One histidine on the target, a GrpB family protein from Paenibacillaceae, touched all three of the last residues of the starting binder. It sat in a helix, within a site that mixed hydrophobic patches with many lysines and arginines.

The target sequence: MKSPYIQPWTPDWAQRYRQEEAQLSILLGADIIAIHHIGSTSVPAIGYAKPIIDLLAVVRELEAVERHDAALAEFGYEAKGENGIPGRRFYSKGGEVRSHHLHVFKEGAREIDLHLHFKHYLSAHPERACAYGELKLELMRRWPDDRKLYQEGKQPFVNELVQEAEAWAATERNNKDGGMLS

The starting binder, a 68-residue minibinder: QPESPAQRVAARYYLALRAVQRARRRGASSSELRRLERRARRLFSELFDEVEDEDYDDDDIEAFFFPY

Here is the predicted structure of the unmutated complex.
Amino acid sequence: MKSPYIQPWTPDWAQRYRQEEAQLSILLGADIIAIHHIGSTSVPAIGYAKPIIDLLAVVRELEAVERHDAALAEFGYEAKGENGIPGRRFYSKGGEVRSHHLHVFKEGAREIDLHLHFKHYLSAHPERACAYGELKLELMRRWPDDRKLYQEGKQPFVNELVQEAEAWAATERNNKDGGMLS
Amino acid sequence: QPESPAQRVAARYYLALRAVQRARRRGASSSELRRLERRARRLFSELFDEVEDEDYDDDDIEAFFFPY
């Protein structure tokens, strides 16, 4: 089992995202509505992450994306279906030297909001982002050779942050509406 | 390819997390929230039991948990 691989944040991650987004926009063409940089590499205040760029693509129809499987494969992406998240199409690039994860969701999927709220929440709350980065470092120090223990230690805090992000996003909507419910 | 046991449990875990999130948005009682959260924790434990029984790539395991 490979050891966790955590690096300090670097602006190169934002540049790698932009380069990949530009190529995926060309490749997926009119089927794509938006591409977002998500995950820990998209939030500098976290400070540490695996150097794997996570991209979230919003599309009109998932079946249309599957038409591009061969082109994505020539660009280095291996199609892995839903890979445990219903309504996702997941692609990985780089094999064992993993460089990118592409997550595709249909327009309107709840998962789009979940990821963007997480990103925006941590960007607005650097103390929480920093705590997440410090947890990753501690887990890597404690279990450098056991990815399962690393993930087990990490997931409860991530779940807590997701819940915080959702509550925060709901409060932000209410404040923008003057506190009135729609 | 047919879903593996780990992928099936991962999907159930993911849906259990969404159930917790939905219940929080509704303002569900503390008792209901604790019940839903216990179910999610049990599925999380089951997921790692399945992952240990299968030889998964570490980066694919991470993708089960939705990238954060």
């Amino acid at each position: 089992m490979k050891s966790p691989y955590i690096q300090p944040w670097t602006p190169d991650w934002a540049q790698r995202y932009r380069q990949e987004e530009a190529q995926l926009s060309i490749l997926l063409g009119a089927d794509i509505i938006a591409i977002h940089h998500i995950g820990s590499t998209s939030v500098p205040a976290i400070g540490y992450a695996k150097p794997i760029i996570d991209l979230l693509a919003v599309v009109r129809e998932l079946e249309a994306v599957e038409r591009h499987d061969a082109a994505l494969a020539e660009f280095g992406y291996e199609a892995k279906g839903e890979n445990g998240i219903p309504g996702r199409r997941f692609y990985s690039k780089g094999g064992e030297v993993r460089s990118h994860h592409l997550h595709v969701f249909k327009e309107g999927a709840r998962e789009i909001d979940l990821h963007l709220h997480f990103k925006h929440y941590l960007s607005a709350h650097p103390e929480r982002a920093c705590a997440y980065g410090e947890l990753k470092l501690e887990l890597m120090r404690r279990w450098p050779d056991d990815r399962k223990l690393y993930q087990e230690g990490k997931q409860p805090f991530v779940n807590e942050l997701v819940q915080e992000a959702e509550a925060w996003a709901a409060t932000e909507r209410n404040n923008k509406d003057g506190g009135m419910l729609s | 390819q047919p879903e593996s046991p780990a992928q099936r449990v991962a999907a159930r875990y993911y849906l259990a997390l969404r159930a917790v999130q939905r219940a929080r948005r509704r303002g569900a009682s503390s008792s209901e929230l604790r019940r839903l959260e216990r179910r999610a924790r049990r599925l999380f434990s089951e997921l790692f039991d399945e992952v240990e029984d299968e030889d998964y790539d570490d980066d694919d395991i991470e993708a089960f948990f939705f990238p954060y």

The binder had three helices and a short tail. Helix 1 ran from the target loop around Gly84 to target Gln163, and helix 2 lay against target Lys148 and its neighbors. The acidic helix 3 faced target Lys50, Lys80, Arg98 and Arg147, while the aromatic tail reached that histidine, His115.

Every structure and binding effect here came from computation, not experiment. Each variant was made from the best design so far, called the parent, and compared with it. All mutations were in the binder.

## Variant 1: Ala11Leu and Phe48Tyr

Ala11, in helix 1, rested on target Pro86 and shared a backbone hydrogen bond with target Gly84. Phe48, in helix 2, lay against target Lys148, Gln151 and Glu152. With both enlarged, predicted affinity fell.

The binder shifted, Leu11 found no steady partner, and Tyr48 lost target Glu152. Leucine may have been too bulky so close to the loop, though the two mutations were not tested separately.

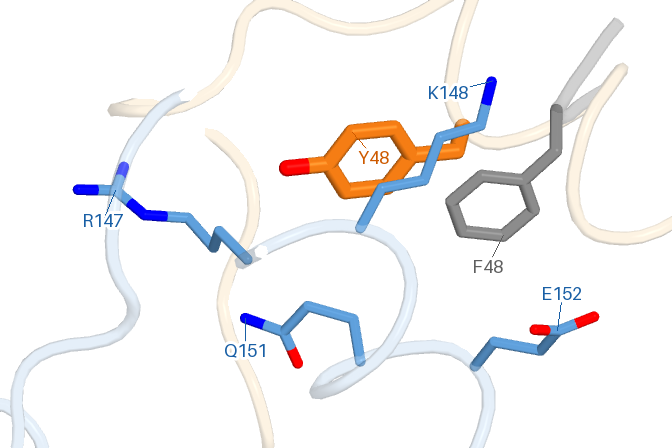
Phe48Tyr near target Arg147, Lys148, Gln151 and Glu152, with the old side chain gray, the new one orange and target residues blue. Each close-up shows one of several predicted models, with close polar atoms joined by dashes; the text counts only contacts that most of the models share.

## Variant 2: Arg24Lys and Phe65Val

Arg24, in helix 1, hydrogen-bonded to target Gln163, and Phe65, in the tail, leaned on target Gln151 and Gln155. The variant was predicted to bind more weakly.

Lys24 kept the arginine's contacts, but Val65 held none, and neighboring Phe66 lost target Ile85 and Glu111. The likelier culprit was valine, which lacks the reach and broad face of a ring.

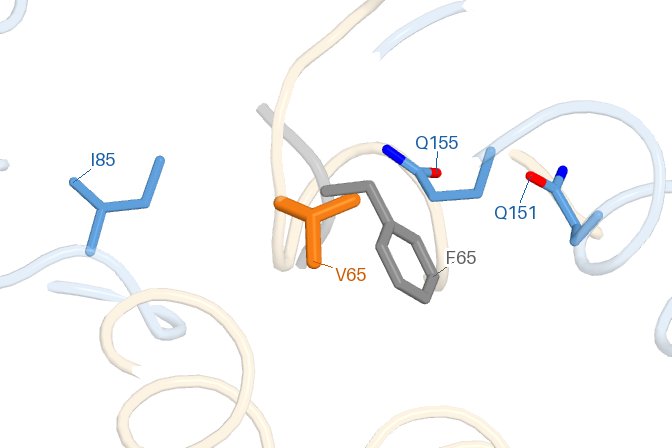
Phe65Val with target Ile85, Gln151 and Gln155.

## Variant 3: Ala10Val and Phe65Lys

Ala10, in helix 1, only grazed target Gly84, while Phe65 covered the two target glutamines. Replacing them was predicted to impair binding severely.

The binder could not be placed with confidence, leaving no contacts to read. Trading a hydrophobic ring for a positive charge plausibly suited this basic site poorly, though valine may also have crowded the target loop.

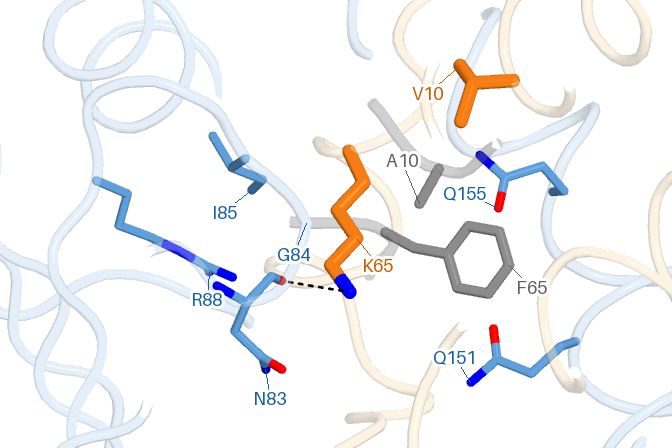
Phe65Lys and Ala10Val with target residues including Gly84, Arg88, Gln151 and Gln155.

## Variant 4: Arg24Glu

This mutation reversed the charge of Arg24, which touched and hydrogen-bonded to target Gln163. Predicted affinity rose, and the variant became the parent.

Glu24 made the same contacts, as a glutamine's amide can partner either a donor or an acceptor. The contacts therefore did not explain the gain. One possibility is that an arginine-rich helix benefited from carrying less positive charge toward a basic surface.

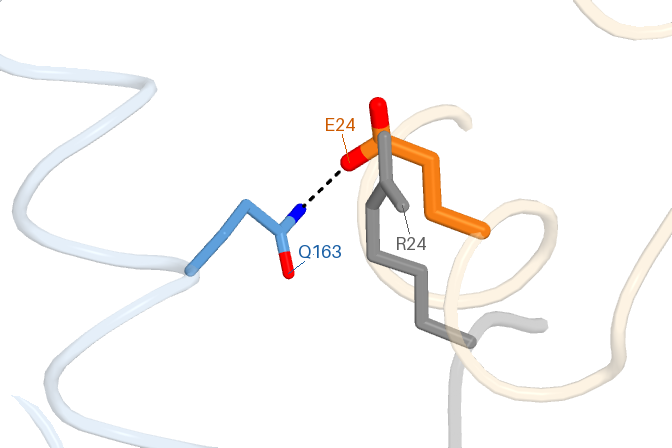
Arg24Glu beside target Gln163.

## Variant 5: Glu52Asp

Glu52, in helix 2, had no lasting contact with the target. Shortening it by one carbon was predicted to destabilize the complex greatly.

Asp52 formed a salt bridge with target Lys80, but with the binder docked differently. Aspartate is less favorable in helices than glutamate, which may have mattered, but the contacts gave no clear reason for so large an effect.

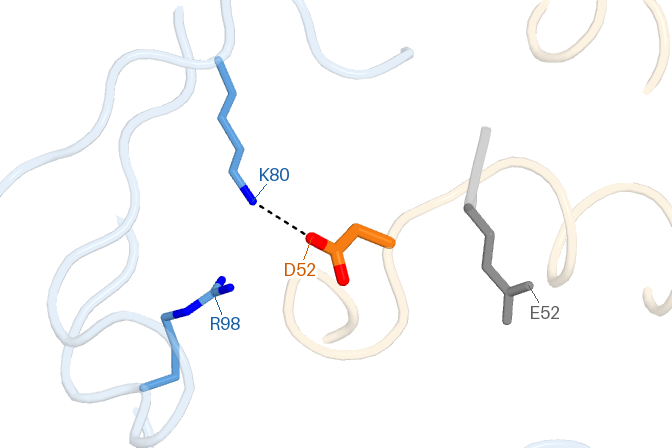
Glu52Asp with target Lys80 and Arg98, the parent overlaid on the variant's pose.

## Variant 6: Ala10Pro and Gln21Asn

Both positions lay in helix 1, where Ala10 brushed target Gly84 and Gln21 rested against target Gln163. Predicted affinity fell sharply.

No reliable binding arrangement emerged. Proline cannot donate the backbone hydrogen bond a helix needs, making it the natural suspect, although the shorter asparagine could have contributed.

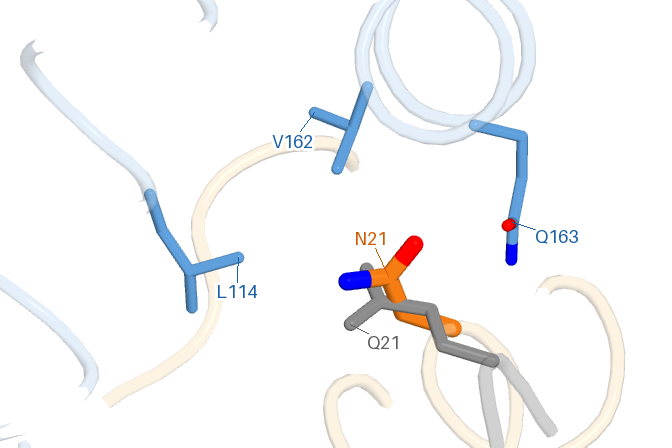
Gln21Asn, overlaid on the parent's pose, with target Leu114, Val162 and Gln163.

## Variant 7: Asp57Tyr and Asp58His

Asp57, in the loop before helix 3, formed a salt bridge with target Arg98. Asp58, just inside the helix, formed another with target Arg147. The variant was predicted to bind far more weakly.

In a shifted pose, Tyr57 met target Lys50 and Arg147, while His58 had no stable partner. Removing two negative charges probably spoiled the match to this positive patch.

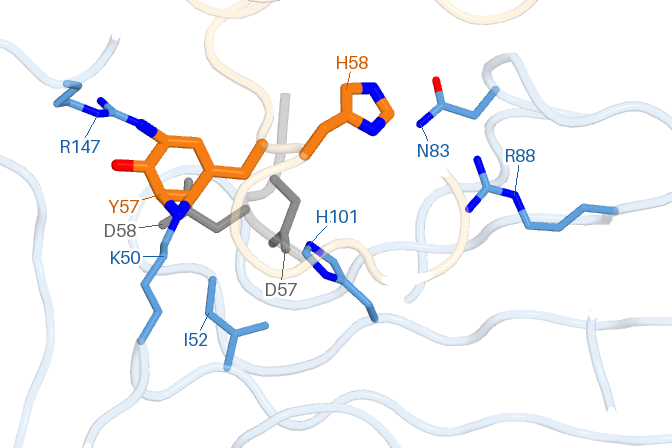
Asp57Tyr and Asp58His with target residues including Lys50 and Arg147, the parent overlaid on the variant's pose.

## Variant 8: Ala63Gly and Phe66Pro

Ala63, in helix 3, sat against target Phe90, its backbone hydrogen-bonded to target Arg88. Phe66, in the tail, touched target Leu114 and His115. Together, the mutations were predicted to impair binding badly.

The binder's position became uncertain. Glycine may have loosened the helix, while proline removed a ring and constrained the tail, and either could have been responsible.

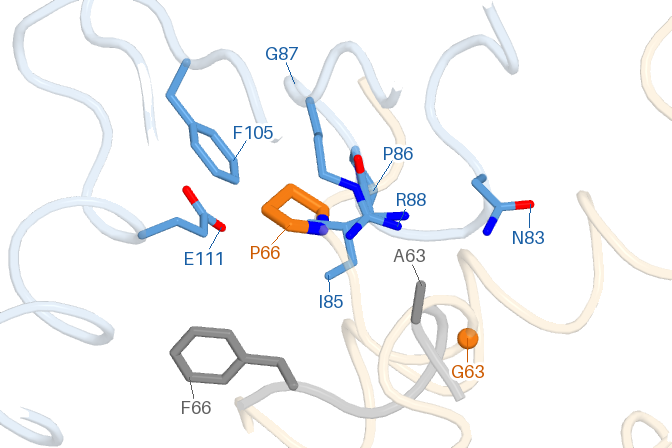
Phe66Pro and Ala63Gly, overlaid on the parent's pose, with target residues including Ile85, Arg88, Phe105 and Glu111.

## Variant 9: Phe64Asn

Phe64, at the end of helix 3, lay against target Asn83. With a small amide in its place, predicted affinity fell steeply.

Asn64 hydrogen-bonded to target Arg88 and the backbone of target Asn83, while binder Phe48 lost target Gln151. New hydrogen bonds often just replace bonds to water, and these apparently could not make up for the ring's packing.

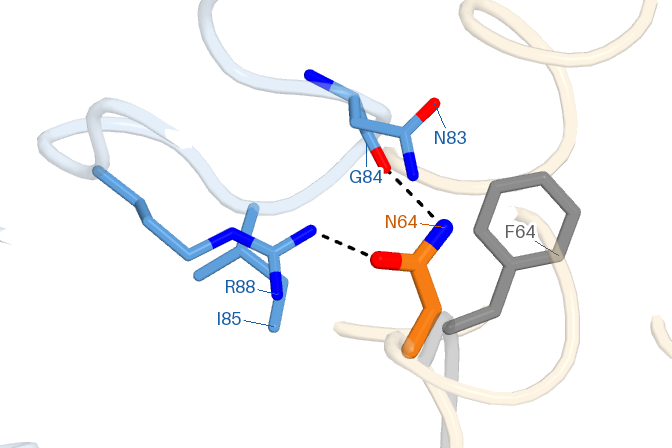
Phe64Asn with target Asn83, Gly84, Ile85 and Arg88.

## Variant 10: Ser45Asp and Glu62Asp

Ser45, in helix 2, scarcely reached target Lys148, and Glu62, in helix 3, had a salt bridge with target Lys50. The pair was predicted to stabilize the complex, and both mutations were carried forward.

Asp45 formed a salt bridge with target Lys148, Asp62 kept the existing one, and binder Arg41 gained another with target Glu152. The added charge pairing along helix 2 was a plausible cause, but neither mutation was tested alone.

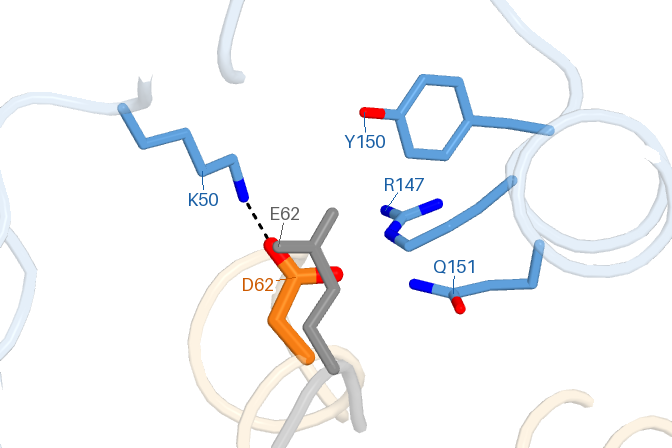
Glu62Asp with target Lys50, Arg147, Tyr150 and Gln151.

## Variant 11: Ala63Gly

This time Ala63, the partner of target Phe90 and Arg88, changed on its own. Without its methyl group, the design was predicted to bind much more weakly.

Gly63 kept neither contact, the binder shifted, and helix 1 lost packing against target Pro86. New salt bridges from binder Asp53 did not compensate. The methyl probably both filled space beside the target's ring and steadied helix 3.

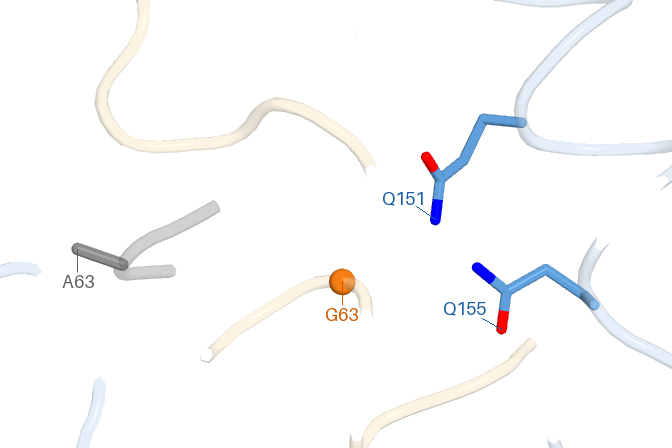
Ala63Gly with target Gln151 and Gln155, the parent overlaid on the variant's pose.

## Variant 12: Ala63Ser and Tyr68Gly

Ala63 lay on target Phe90. Tyr68, the last residue, nestled against target Phe118 and Val162, with a backbone hydrogen bond to target Ser40. Predicted affinity dropped a long way.

The binder moved, leaving Ser63 just skimming target Val158 and Gly68 without a steady contact. Losing the tyrosine may have unmoored the tail, but position 63 had already proved sensitive by itself.

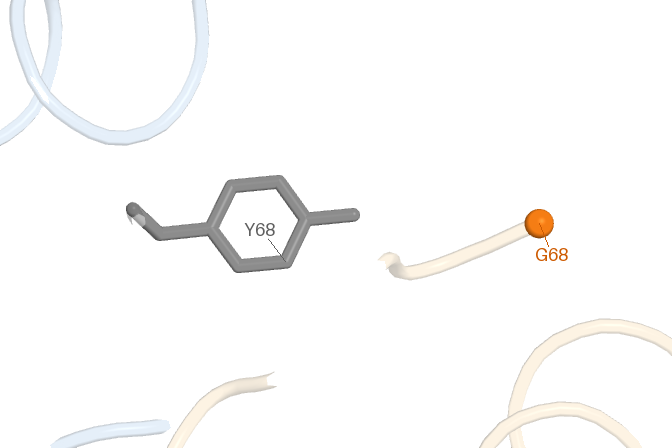
Tyr68Gly, the parent overlaid on the variant's pose, with no target residue near enough to draw.

## Variant 13: Asp62Gln

Asp62 touched target Lys50 and formed a salt bridge with it. A neutral glutamine left predicted affinity essentially unchanged, and the parent was kept.

Gln62 made only glancing contact with the lysine. That salt bridge thus seemed dispensable, perhaps because helix 3 had other acids nearby.

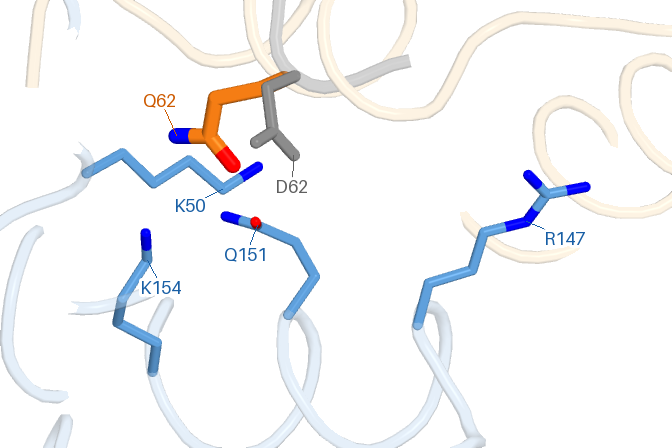
Asp62Gln with target Lys50, Arg147, Gln151 and Lys154.

## Variant 14: Pro67Tyr

Pro67, in the tail, made only light contact with target His115 in this parent. Tyrosine there was predicted to destabilize the complex severely.

The binder adopted a different pose, in which Tyr67 touched target Ile85 and hydrogen-bonded to target Glu111 and, through its backbone, Arg110. Proline's value may have lain in shaping the tail so that its aromatic neighbors fitted.

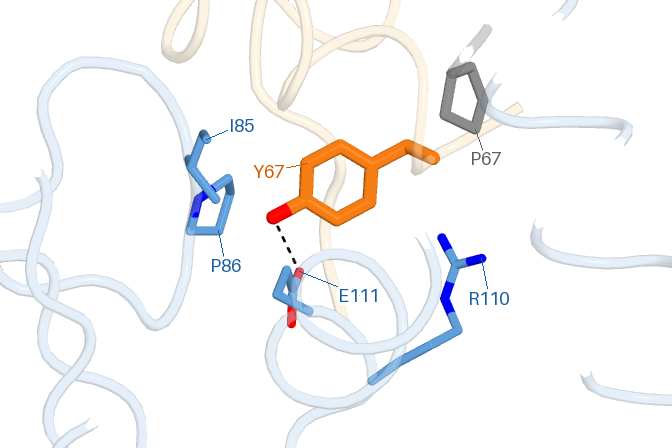
Pro67Tyr with target Ile85, Pro86, Arg110 and Glu111, the parent overlaid on the variant's pose.

## Variant 15: Phe65His

Phe65, resting on target Gln151, was exchanged for a smaller, more polar ring. The result was a large fall in predicted affinity.

No trustworthy pose was found. Along with the valine and lysine variants, this single mutation suggested that the position needed a large hydrophobic side chain, and that aromaticity alone was insufficient.

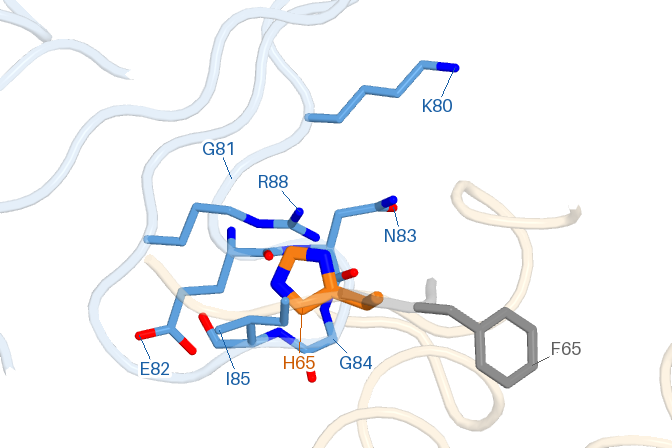
Phe65His, overlaid on the parent's pose, with target Lys80 through Ile85 and Arg88.

## Variant 16: Gln21Met and Ala63Gly

Gln21 hydrogen-bonded to target Asn159 and, through its backbone, Gln163. Ala63 still engaged target Phe90 and Arg88. The combination was predicted to impair binding greatly.

Met21 touched target Gln163 without either hydrogen bond, and Gly63 merely brushed target Ile85. The binder shifted and lost the same helix 1 contacts as with Ala63Gly alone, so glycine could account for the result. Methionine's own effect remained unclear.

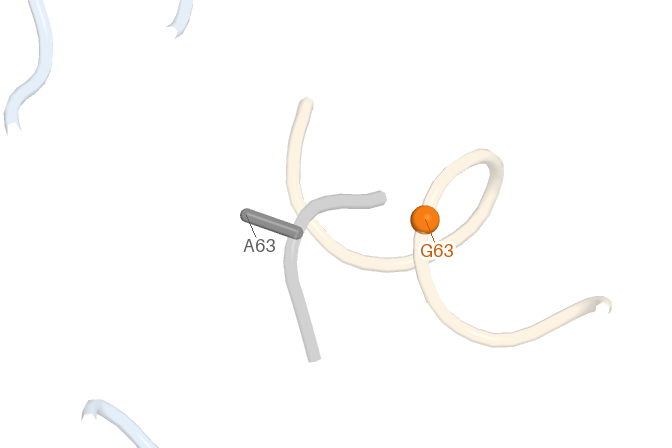
Ala63Gly, the parent overlaid on the variant's pose, with no target residue within drawing distance.

## Variant 17: Arg22Asp and Asp60Glu

Arg22, in helix 1, had no regular partner, while Asp60, in helix 3, formed salt bridges with target Lys80 and Arg98. This variant was predicted to bind more tightly, and both mutations were kept.

Asp22 paired with target Arg110, and Glu60 retained only the bridge to target Lys80. The tail gained contacts with target Gly39 and Ser40, although binder Asp57 and Asp59 each lost a salt bridge. Target Arg110 lay near other helix 1 arginines, so an acid there plausibly eased repulsion, but the credit could not be divided between the mutations.

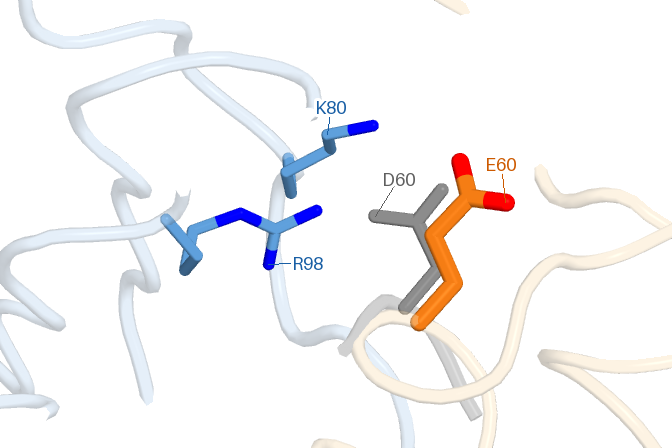
Asp60Glu with target Lys80 and Arg98.

## The final design

Variant 17 was the best overall, carrying Arg22Asp, Arg24Glu, Ser45Asp, Asp60Glu and Glu62Asp. It had a confidently modelled interface and was predicted to bind far more tightly than the starting binder.

Its sequence: QPESPAQRVAARYYLALRAVQDAERRGASSSELRRLERRARRLFDELFDEVEDEDYDDDEIDAFFFPY

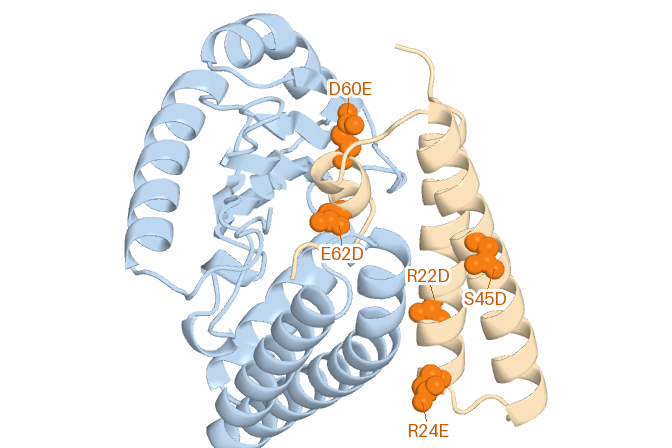
The whole final complex, with the target pale blue, the binder pale orange and side chains that differ from the start as orange spheres.

## What this target wanted

The predictions favored a precisely shaped, hydrophobic C-terminal stretch. Single mutations supported a small alanine at 63 against target Phe90, phenylalanines at 64 and 65 against target Asn83 and Gln151, and a rigid proline at 67. The binder's Phe66 and Tyr68 both met target His115 and Phe118, though they were only changed alongside other mutations.

Around that core, the predictions favored well-placed acids, and every accepted step made the binder more negative. Asp22 faced target Arg110, Asp45 faced target Lys148, and the acids at 57 to 60 lay along the basic patch. Glutamate was preferred to arginine at 24, whereas the charge at 62 appeared optional.

The changes to avoid, by these predictions, were glycine at 63, smaller or polar replacements for the rings at 64 and 65, tyrosine at 67 and aspartate at 52. Paired mutations also argued against removing both acids at 57 and 58 and, less certainly, against proline at 10 or extra bulk at 11.